The target is the bacterial bleomycin resistance protein: MPNTIEFCHAIPVMPALDLSKAIAFYEQQLGFIKKFVYDDYVGISRGSVEVHLWLCNDPQIPENTSCRINVKNIEELYEEYWRANVIHPNGKLVVKPWGLKEFVILDLNRNAIHFAETVL

The starting binder is a nanobody, numbered sequentially like the target: QVQLVESGGGLVQAGGSLRLSCAASGFSISGLPIAWYRQAPGKEREWVAAIIGSRNTTKYADSVKGRFTISRDNAKNTVYLQMNSLKPEDTAVYYCYVDGHRVYWGQGTQVTVSA

Structure prediction before any mutation:
């Protein structure tokens, strides 16, 4: 039988201005776990989601960077992050016209992370 | 400074019309997904109209279809909600919302529809 190409997953690679502070934020505030650490590049994960951070010297780059993470039980995650005081007033959990329930956070460098779950 | 400012709300009798405006400053709305939401006292904020993409595809909640029309004027960096045949159930604070890499909300404008 011929080999079948399989796309498995993607890993967002996002800028961080200080990798040690970024690891601390993602672990302590967002519940991620570090996977590997190099001088200028780190990997973090939560569940099946993996994110990489690269050392960046330009604060404008995080200001214009975003990623989207699909989750299950988004209401429970929103409550967790609300209790952790990471929910920005502009990032409220809402149902979007295109069928997603979504909230948005800014990380310590103001990268935007959209958490979303499909609704009926 | 990034800002969305709604205007055009007010008190109107049932059956009347209002036109809401949302002026954006500090960024361009061209090509971005835009929606109007509303929130009545004690209720969750809900979308009522959206305009999406460069072809200005529109979408409406069932409760407002045929009565509300969303549009935008890129030259004025402004989005509009024309509200016709207003009902007391349309009474709410109306919010302009812009989606993108970041998300933005206006401060809201009150619409009150009396019987």

Every structure and change in binding here is computed, not measured.

Suppose we introduce S28T and V103T into the nanobody. What happens to binding?

Prediction: Binding stays about level, so the starting design remains the running best. Position 28 in CDR1 makes no lasting contact with either side chain. In CDR3, Val103 packs against target Val104, whereas threonine hydrogen-bonds to the backbone of target Asn90, apparently an even trade.

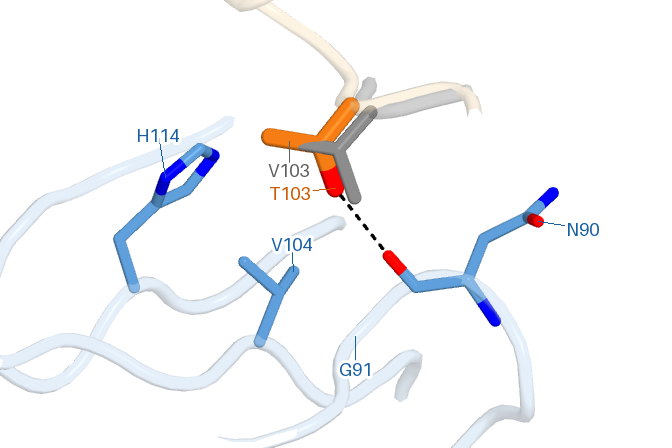
V103T near target Asn90 and Val104, with the old side chain gray, the new one orange and target residues blue. Only one of the repeated predictions is pictured each time, with dashes for its possible hydrogen bonds; the text goes by what most predictions agree on, which may be fewer bonds.

How should A35I with R102Q compare with the running best?

Prediction: Likely improved, and both mutations carry forward. In CDR1, Ala35 only grazes target Pro97, but the larger isoleucine rests against both Pro97 and Trp98, a plausible hydrophobic gain. In CDR3, Gln102 gives up arginine's packing and its salt bridge to target Glu63, keeps the backbone bonds and adds a hydrogen bond to target His88. Neither mutation can be credited alone.

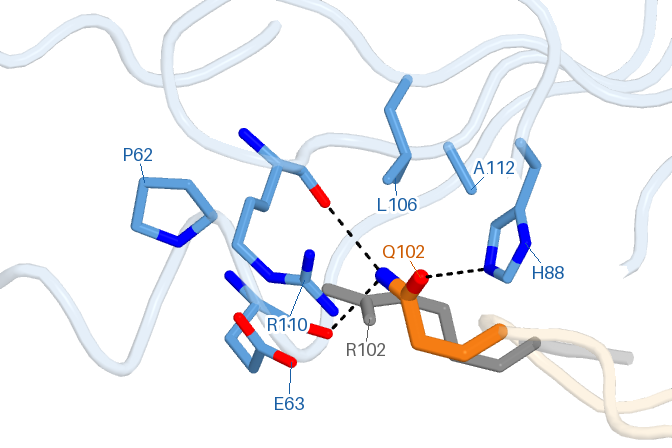
R102Q with target Glu63, His88 and Arg110.

Could you say whether H101N with Q102R is favourable?

Prediction: Neutral, so the running best stands. In CDR3, Asn101 exchanges histidine's packing on target Asn64 and Ser66 for hydrogen bonds to their backbone. Arg102 regains packing on target Glu63 and Ala112 but loses the His88 bond. Gains and losses may cancel.

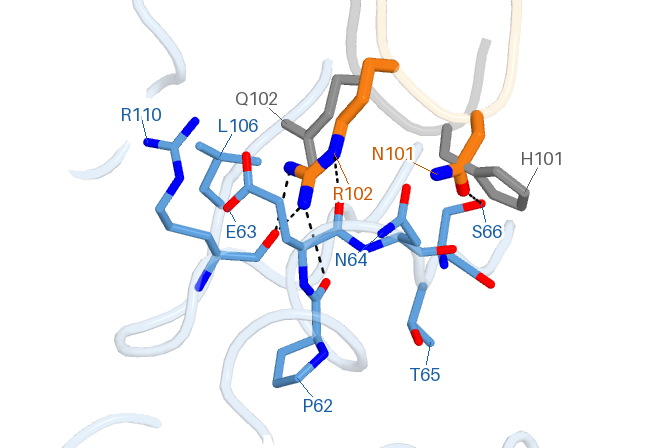
H101N and Q102R with target Glu63, Asn64 and Ser66.

Does a candidate with I35A and H101S bind more strongly?

Prediction: No, it appears to bind far more weakly. Ala35 still meets target Pro97 but falls short of Trp98. Ser101 loses histidine's packing and holds target Ser66 and His114 only through its own backbone. Shrinking both side chains probably loosens two separate patches.

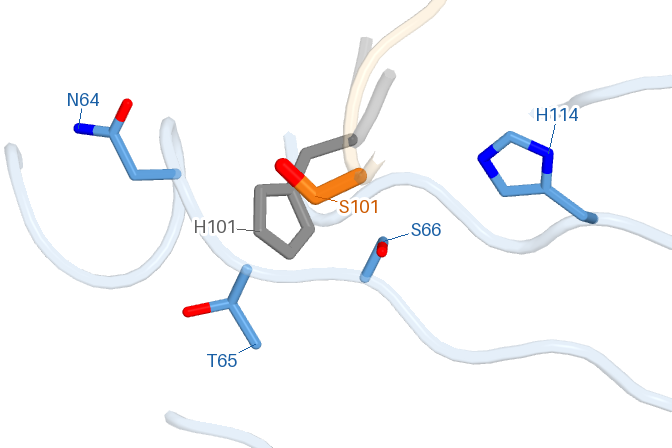
H101S with target Asn64, Ser66 and His114.

Does binding survive K59F and H101S intact?

Prediction: No, it weakens. In CDR2, Phe59 lies against target Pro97 as lysine does, but its ring cannot donate lysine's hydrogen bond to that backbone. Ser101 keeps only its backbone bond to target His114. Either loss could matter.

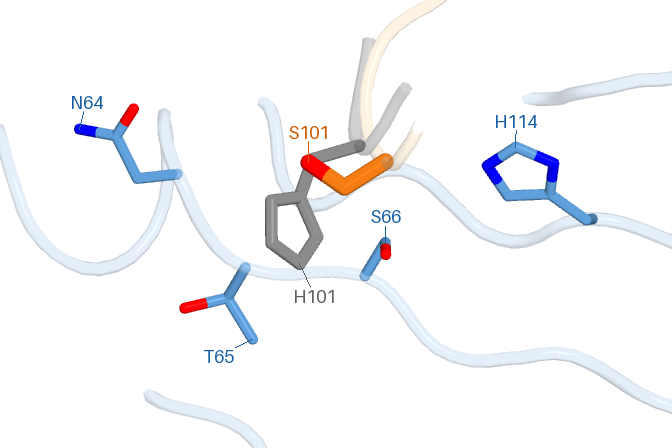
H101S beside target Ser66 and His114.

Would D99E with H101S make the binder better?

Prediction: Probably not; it looks far worse. In CDR3, Glu99 keeps aspartate's salt bridge to target Lys96 and adds one to target Arg68. Ser101 again loses packing, though it gains bonds to the backbone of target Asn64 and Thr65. These contacts leave so large a drop unexplained.

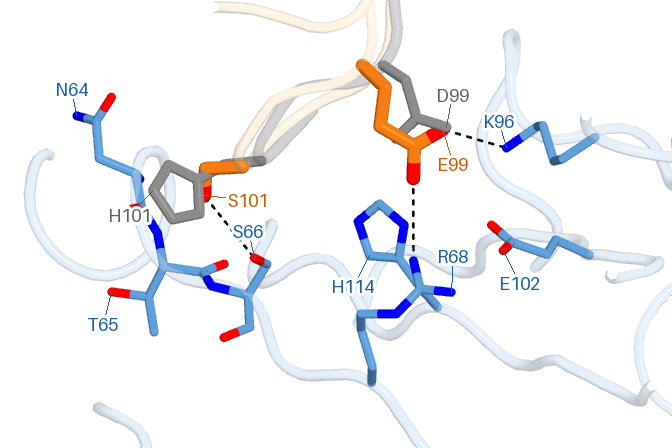
D99E and H101S with target Ser66, Arg68 and Lys96.

If we make I34M and Q102R, what happens to binding?

Prediction: Binding increases, and this candidate becomes the running best. Neither isoleucine nor methionine at CDR1 position 34 holds the target, so any effect there is presumably indirect. Arg102 trades glutamine's bonds to target His88 and Arg110 for a salt bridge with Glu63 and packing on Leu106. That may help, but arginine's earlier return alongside H101N brought no gain.

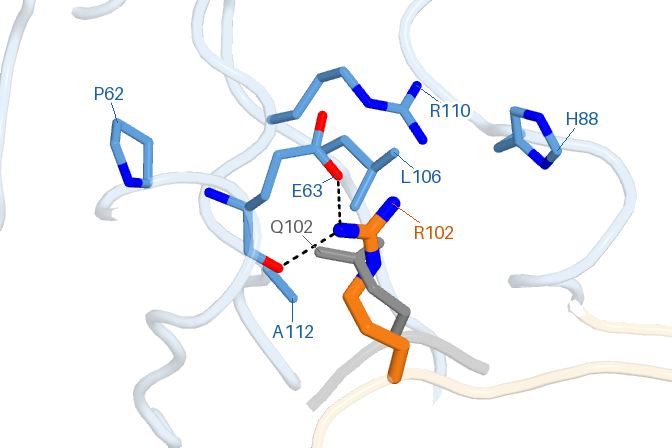
Q102R with target Glu63, His88 and Leu106.

What should we expect of Y97F and V103K against the running best?

Prediction: Likely much impaired. In CDR3, Phe97 still packs against target Lys96 but lacks the hydroxyl that lets tyrosine hydrogen-bond to it. Lys103 keeps valine's contact with target Val104 but brings a positive charge near that same Lys96, probably repelling it. The binder's Arg102 also loses its salt bridge.

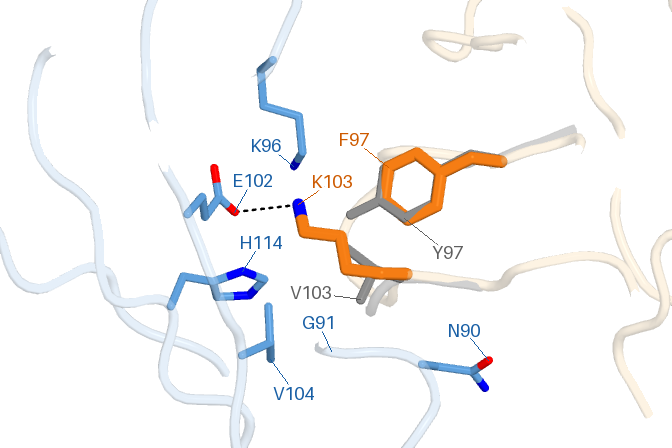
Y97F and V103K with target Lys96 and Val104.

Is D99L with R102H a favourable change?

Prediction: No, strongly unfavourable, and the complex cannot be modelled reliably. Leucine cannot replace Asp99's salt bridge to target Lys96, and the shorter, mostly neutral histidine is a poor substitute for Arg102 at target Glu63. Losing both charge pairs is a plausible cause.

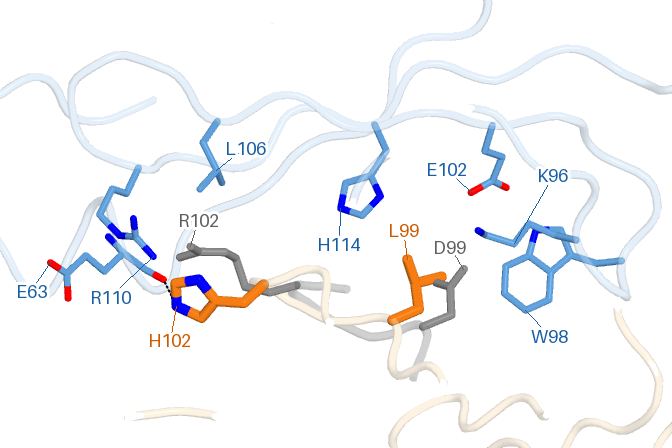
D99L and R102H with target Glu63 and Lys96.

Is the candidate carrying I52V and R102A a stronger binder?

Prediction: No, it appears far weaker. Ile52 in CDR2 leans on target Trp98, while Arg102 engages target Glu63 and Leu106. Neither valine nor alanine keeps a lasting contact, which suggests that reach matters at one or both positions.

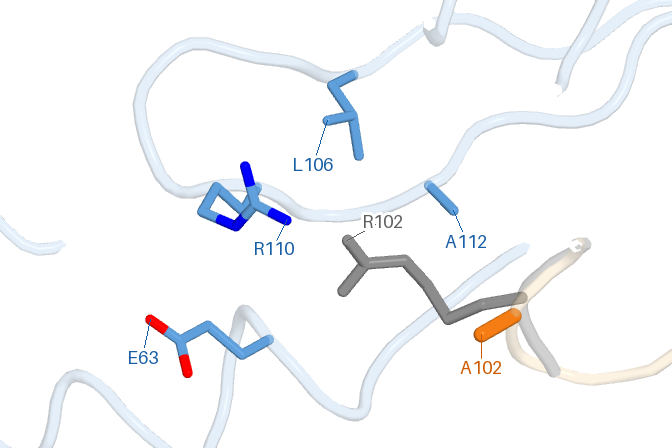
R102A with target Glu63 and Leu106.

Does binding come through I35A and H101N intact?

Prediction: No, it weakens. Asn101 retains histidine's hydrogen bonds and adds others to the target backbone, while Ala35 loses target Trp98 and only brushes Pro97. Since H101N appeared earlier in a neutral candidate, suspicion falls on the loss of isoleucine.

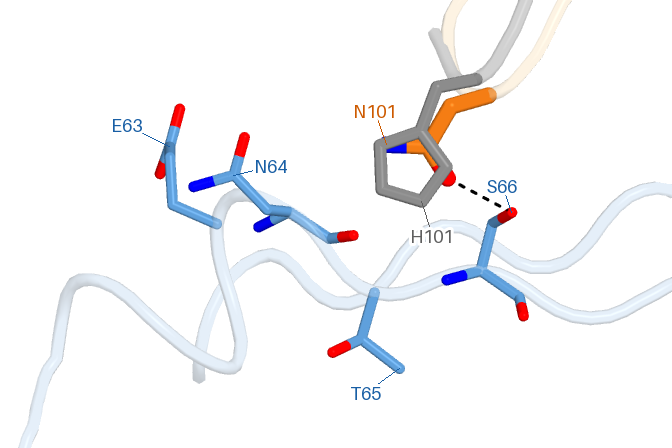
H101N with target Asn64 and Ser66.

Would I35P and Y104L improve the binder?

Prediction: Probably not; it looks far worse, with no trustworthy placement on the target. Proline removes the isoleucine that covers target Pro97 and Trp98 and, lacking a backbone NH, may distort the nanobody's strand. Tyr104 in CDR3 only skims target Asn90, though leucine could alter the loop.

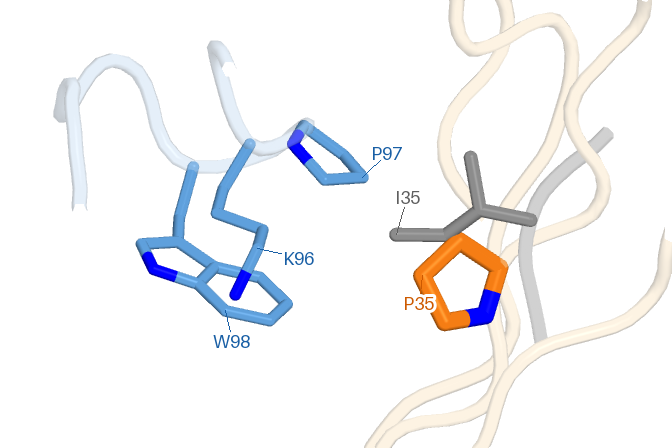
I35P with target Pro97 and Trp98.

Say we introduce P33D and Y97R. How does binding respond?

Prediction: Binding falls steeply, and no dependable binding mode emerges. Pro33 in CDR1 normally sits against target Trp98, an unwelcoming surface for charged aspartate. Arginine replaces the tyrosine that holds target Lys96 and would probably repel that lysine.

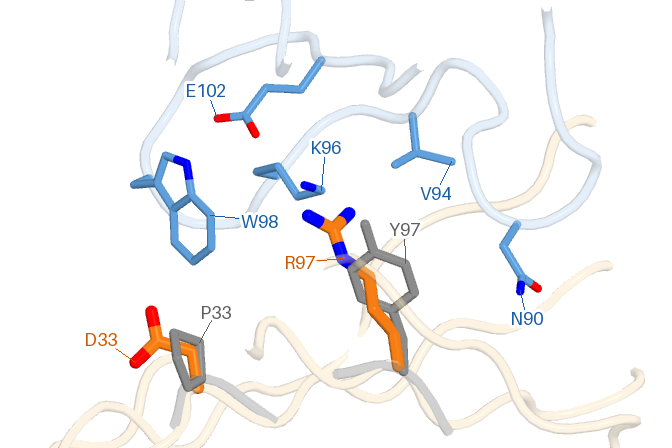
P33D and Y97R, laid onto the earlier design's pose, with target Lys96 and Trp98.

Where should H101D with V103T stand relative to the running best?

Prediction: Likely improved, and it becomes the running best. Asp101 preserves histidine's bonds to target Ser66 and His114, and Thr103 again swaps packing on target Val104 for a bond to the Asn90 backbone. The binder's Arg102 loses its salt bridge but gains bonds to the backbone of target Pro62 and Thr65, plus packing on Ala112. The loop may simply seat better. V103T's earlier neutral showing hints at a role for Asp101, though the background differs.

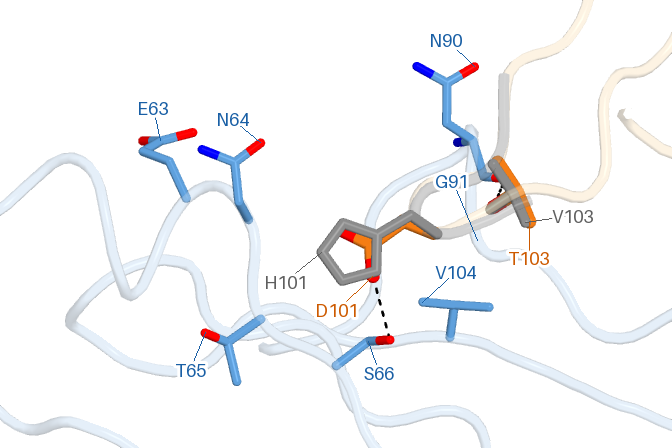
H101D and V103T with target Ser66, Asn90 and Val104.

Would you call G100S with Y104W favourable?

Prediction: No, unfavourable. In CDR3, Ser100 hardly meets target His114, just like glycine, and Trp104 packs more fully against target Asn90 than tyrosine does. Yet the binder's Arg102 loses its bond to target Thr65, and framework Trp105 leaves target Lys92. The loop may need glycine's flexibility.

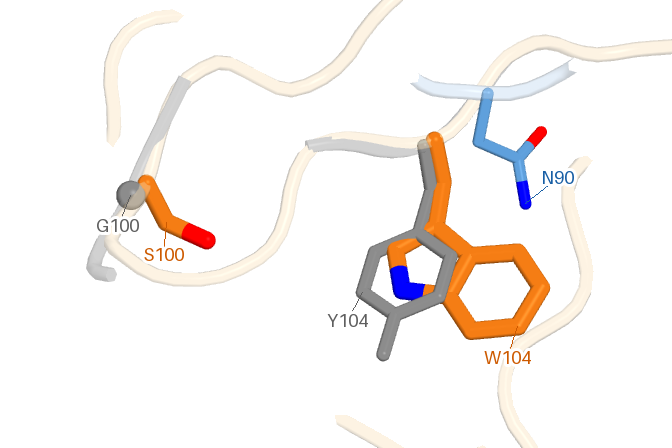
G100S and Y104W with target Asn90.

Does the G100L and R102N candidate bind more tightly?

Prediction: No, it appears to bind much more weakly. Leu100 adds bulk without improving on glycine's faint contact with target His114. Asn102 merely rests against target His88, giving up arginine's backbone bonds and its packing on Glu63, Leu106 and Ala112. It is probably too short.

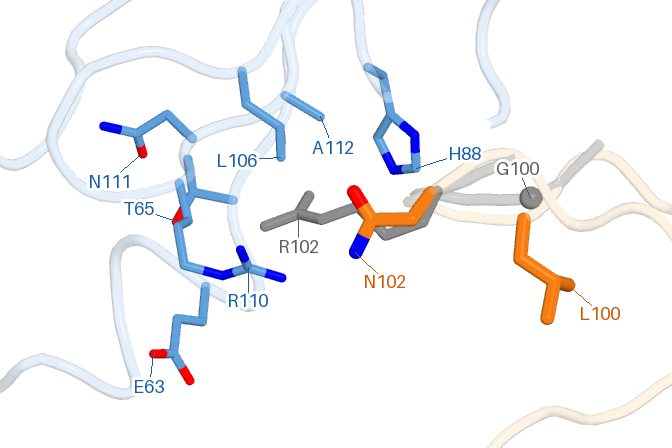
R102N and G100L with target Glu63, His88 and Leu106.

Does binding withstand D101L and Y104N?

Prediction: No, it weakens sharply. Leu101 packs against target Asn64 and Thr65 but loses aspartate's bonds to Ser66 and His114, and neighbouring Arg102 loses its bonds to the backbone of target Pro62 and Glu63. Asn104 turns tyrosine's glancing contact with target Asn90 into a hydrogen bond, apparently too little compensation.

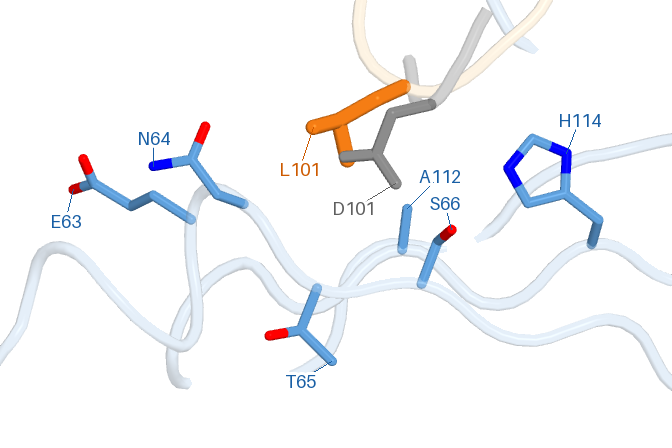
D101L with target Asn64, Thr65, Ser66 and His114.

Would I35V and R102T make a better binder?

Prediction: Probably not; it looks much worse. Val35, one carbon smaller than isoleucine, keeps target Pro97 but misses Trp98. Thr102 holds none of arginine's partners. Again, shorter side chains seem to leave both patches underfilled.

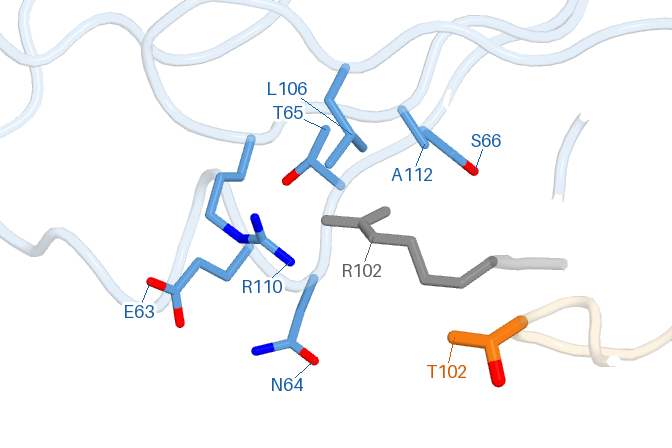
R102T with target Glu63, Leu106 and Ala112.

The best design overall carries I34M, A35I, H101D and V103T, with Arg102 restored. It is predicted to bind far better than the start, through a confidently modelled interface: QVQLVESGGGLVQAGGSLRLSCAASGFSISGLPMIWYRQAPGKEREWVAAIIGSRNTTKYADSVKGRFTISRDNAKNTVYLQMNSLKPEDTAVYYCYVDGDRTYWGQGTQVTVSA

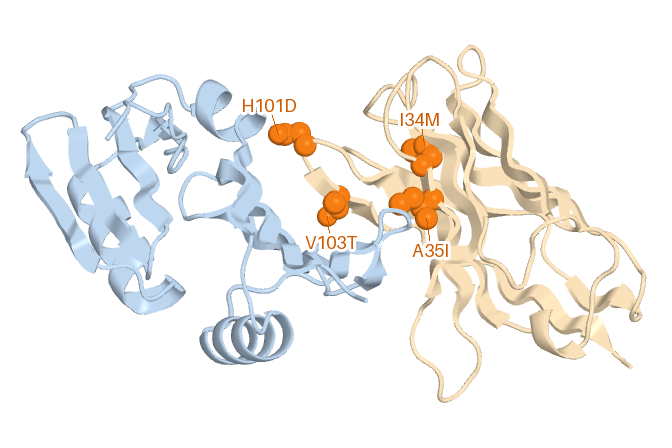
The final complex, with the target pale blue, the binder pale orange and side chains that differ from the start as orange spheres.

What does this target want from a binder? The predictions favor hydrophobic cover for target Pro97 and Trp98, supplied by the binder's Pro33, Ile35, Trp47, Ala50 and Ile52, with Lys59 bonding to the Pro97 backbone. Framework Tyr37 and Trp105 cover target Val94. Target Lys96 suits a hydrogen-bonding aromatic at binder position 97 and a short acid at 99.

Further along CDR3, they favor glycine at 100, a polar residue such as aspartate at 101 to bond with target Ser66, and a long hydrogen-bond donor at 102. Arginine there reaches the target backbone around Glu63 and needs no salt bridge in the best design, while glutamine is tolerated. Position 103 accepts valine or threonine.

The predictions argue against shortening binder positions 35 or 52, placing residues shorter than glutamine at 102, putting serine or leucine at 101, and bringing positive charge near target Lys96. Because the mutations come in pairs, each of these preferences remains an inference.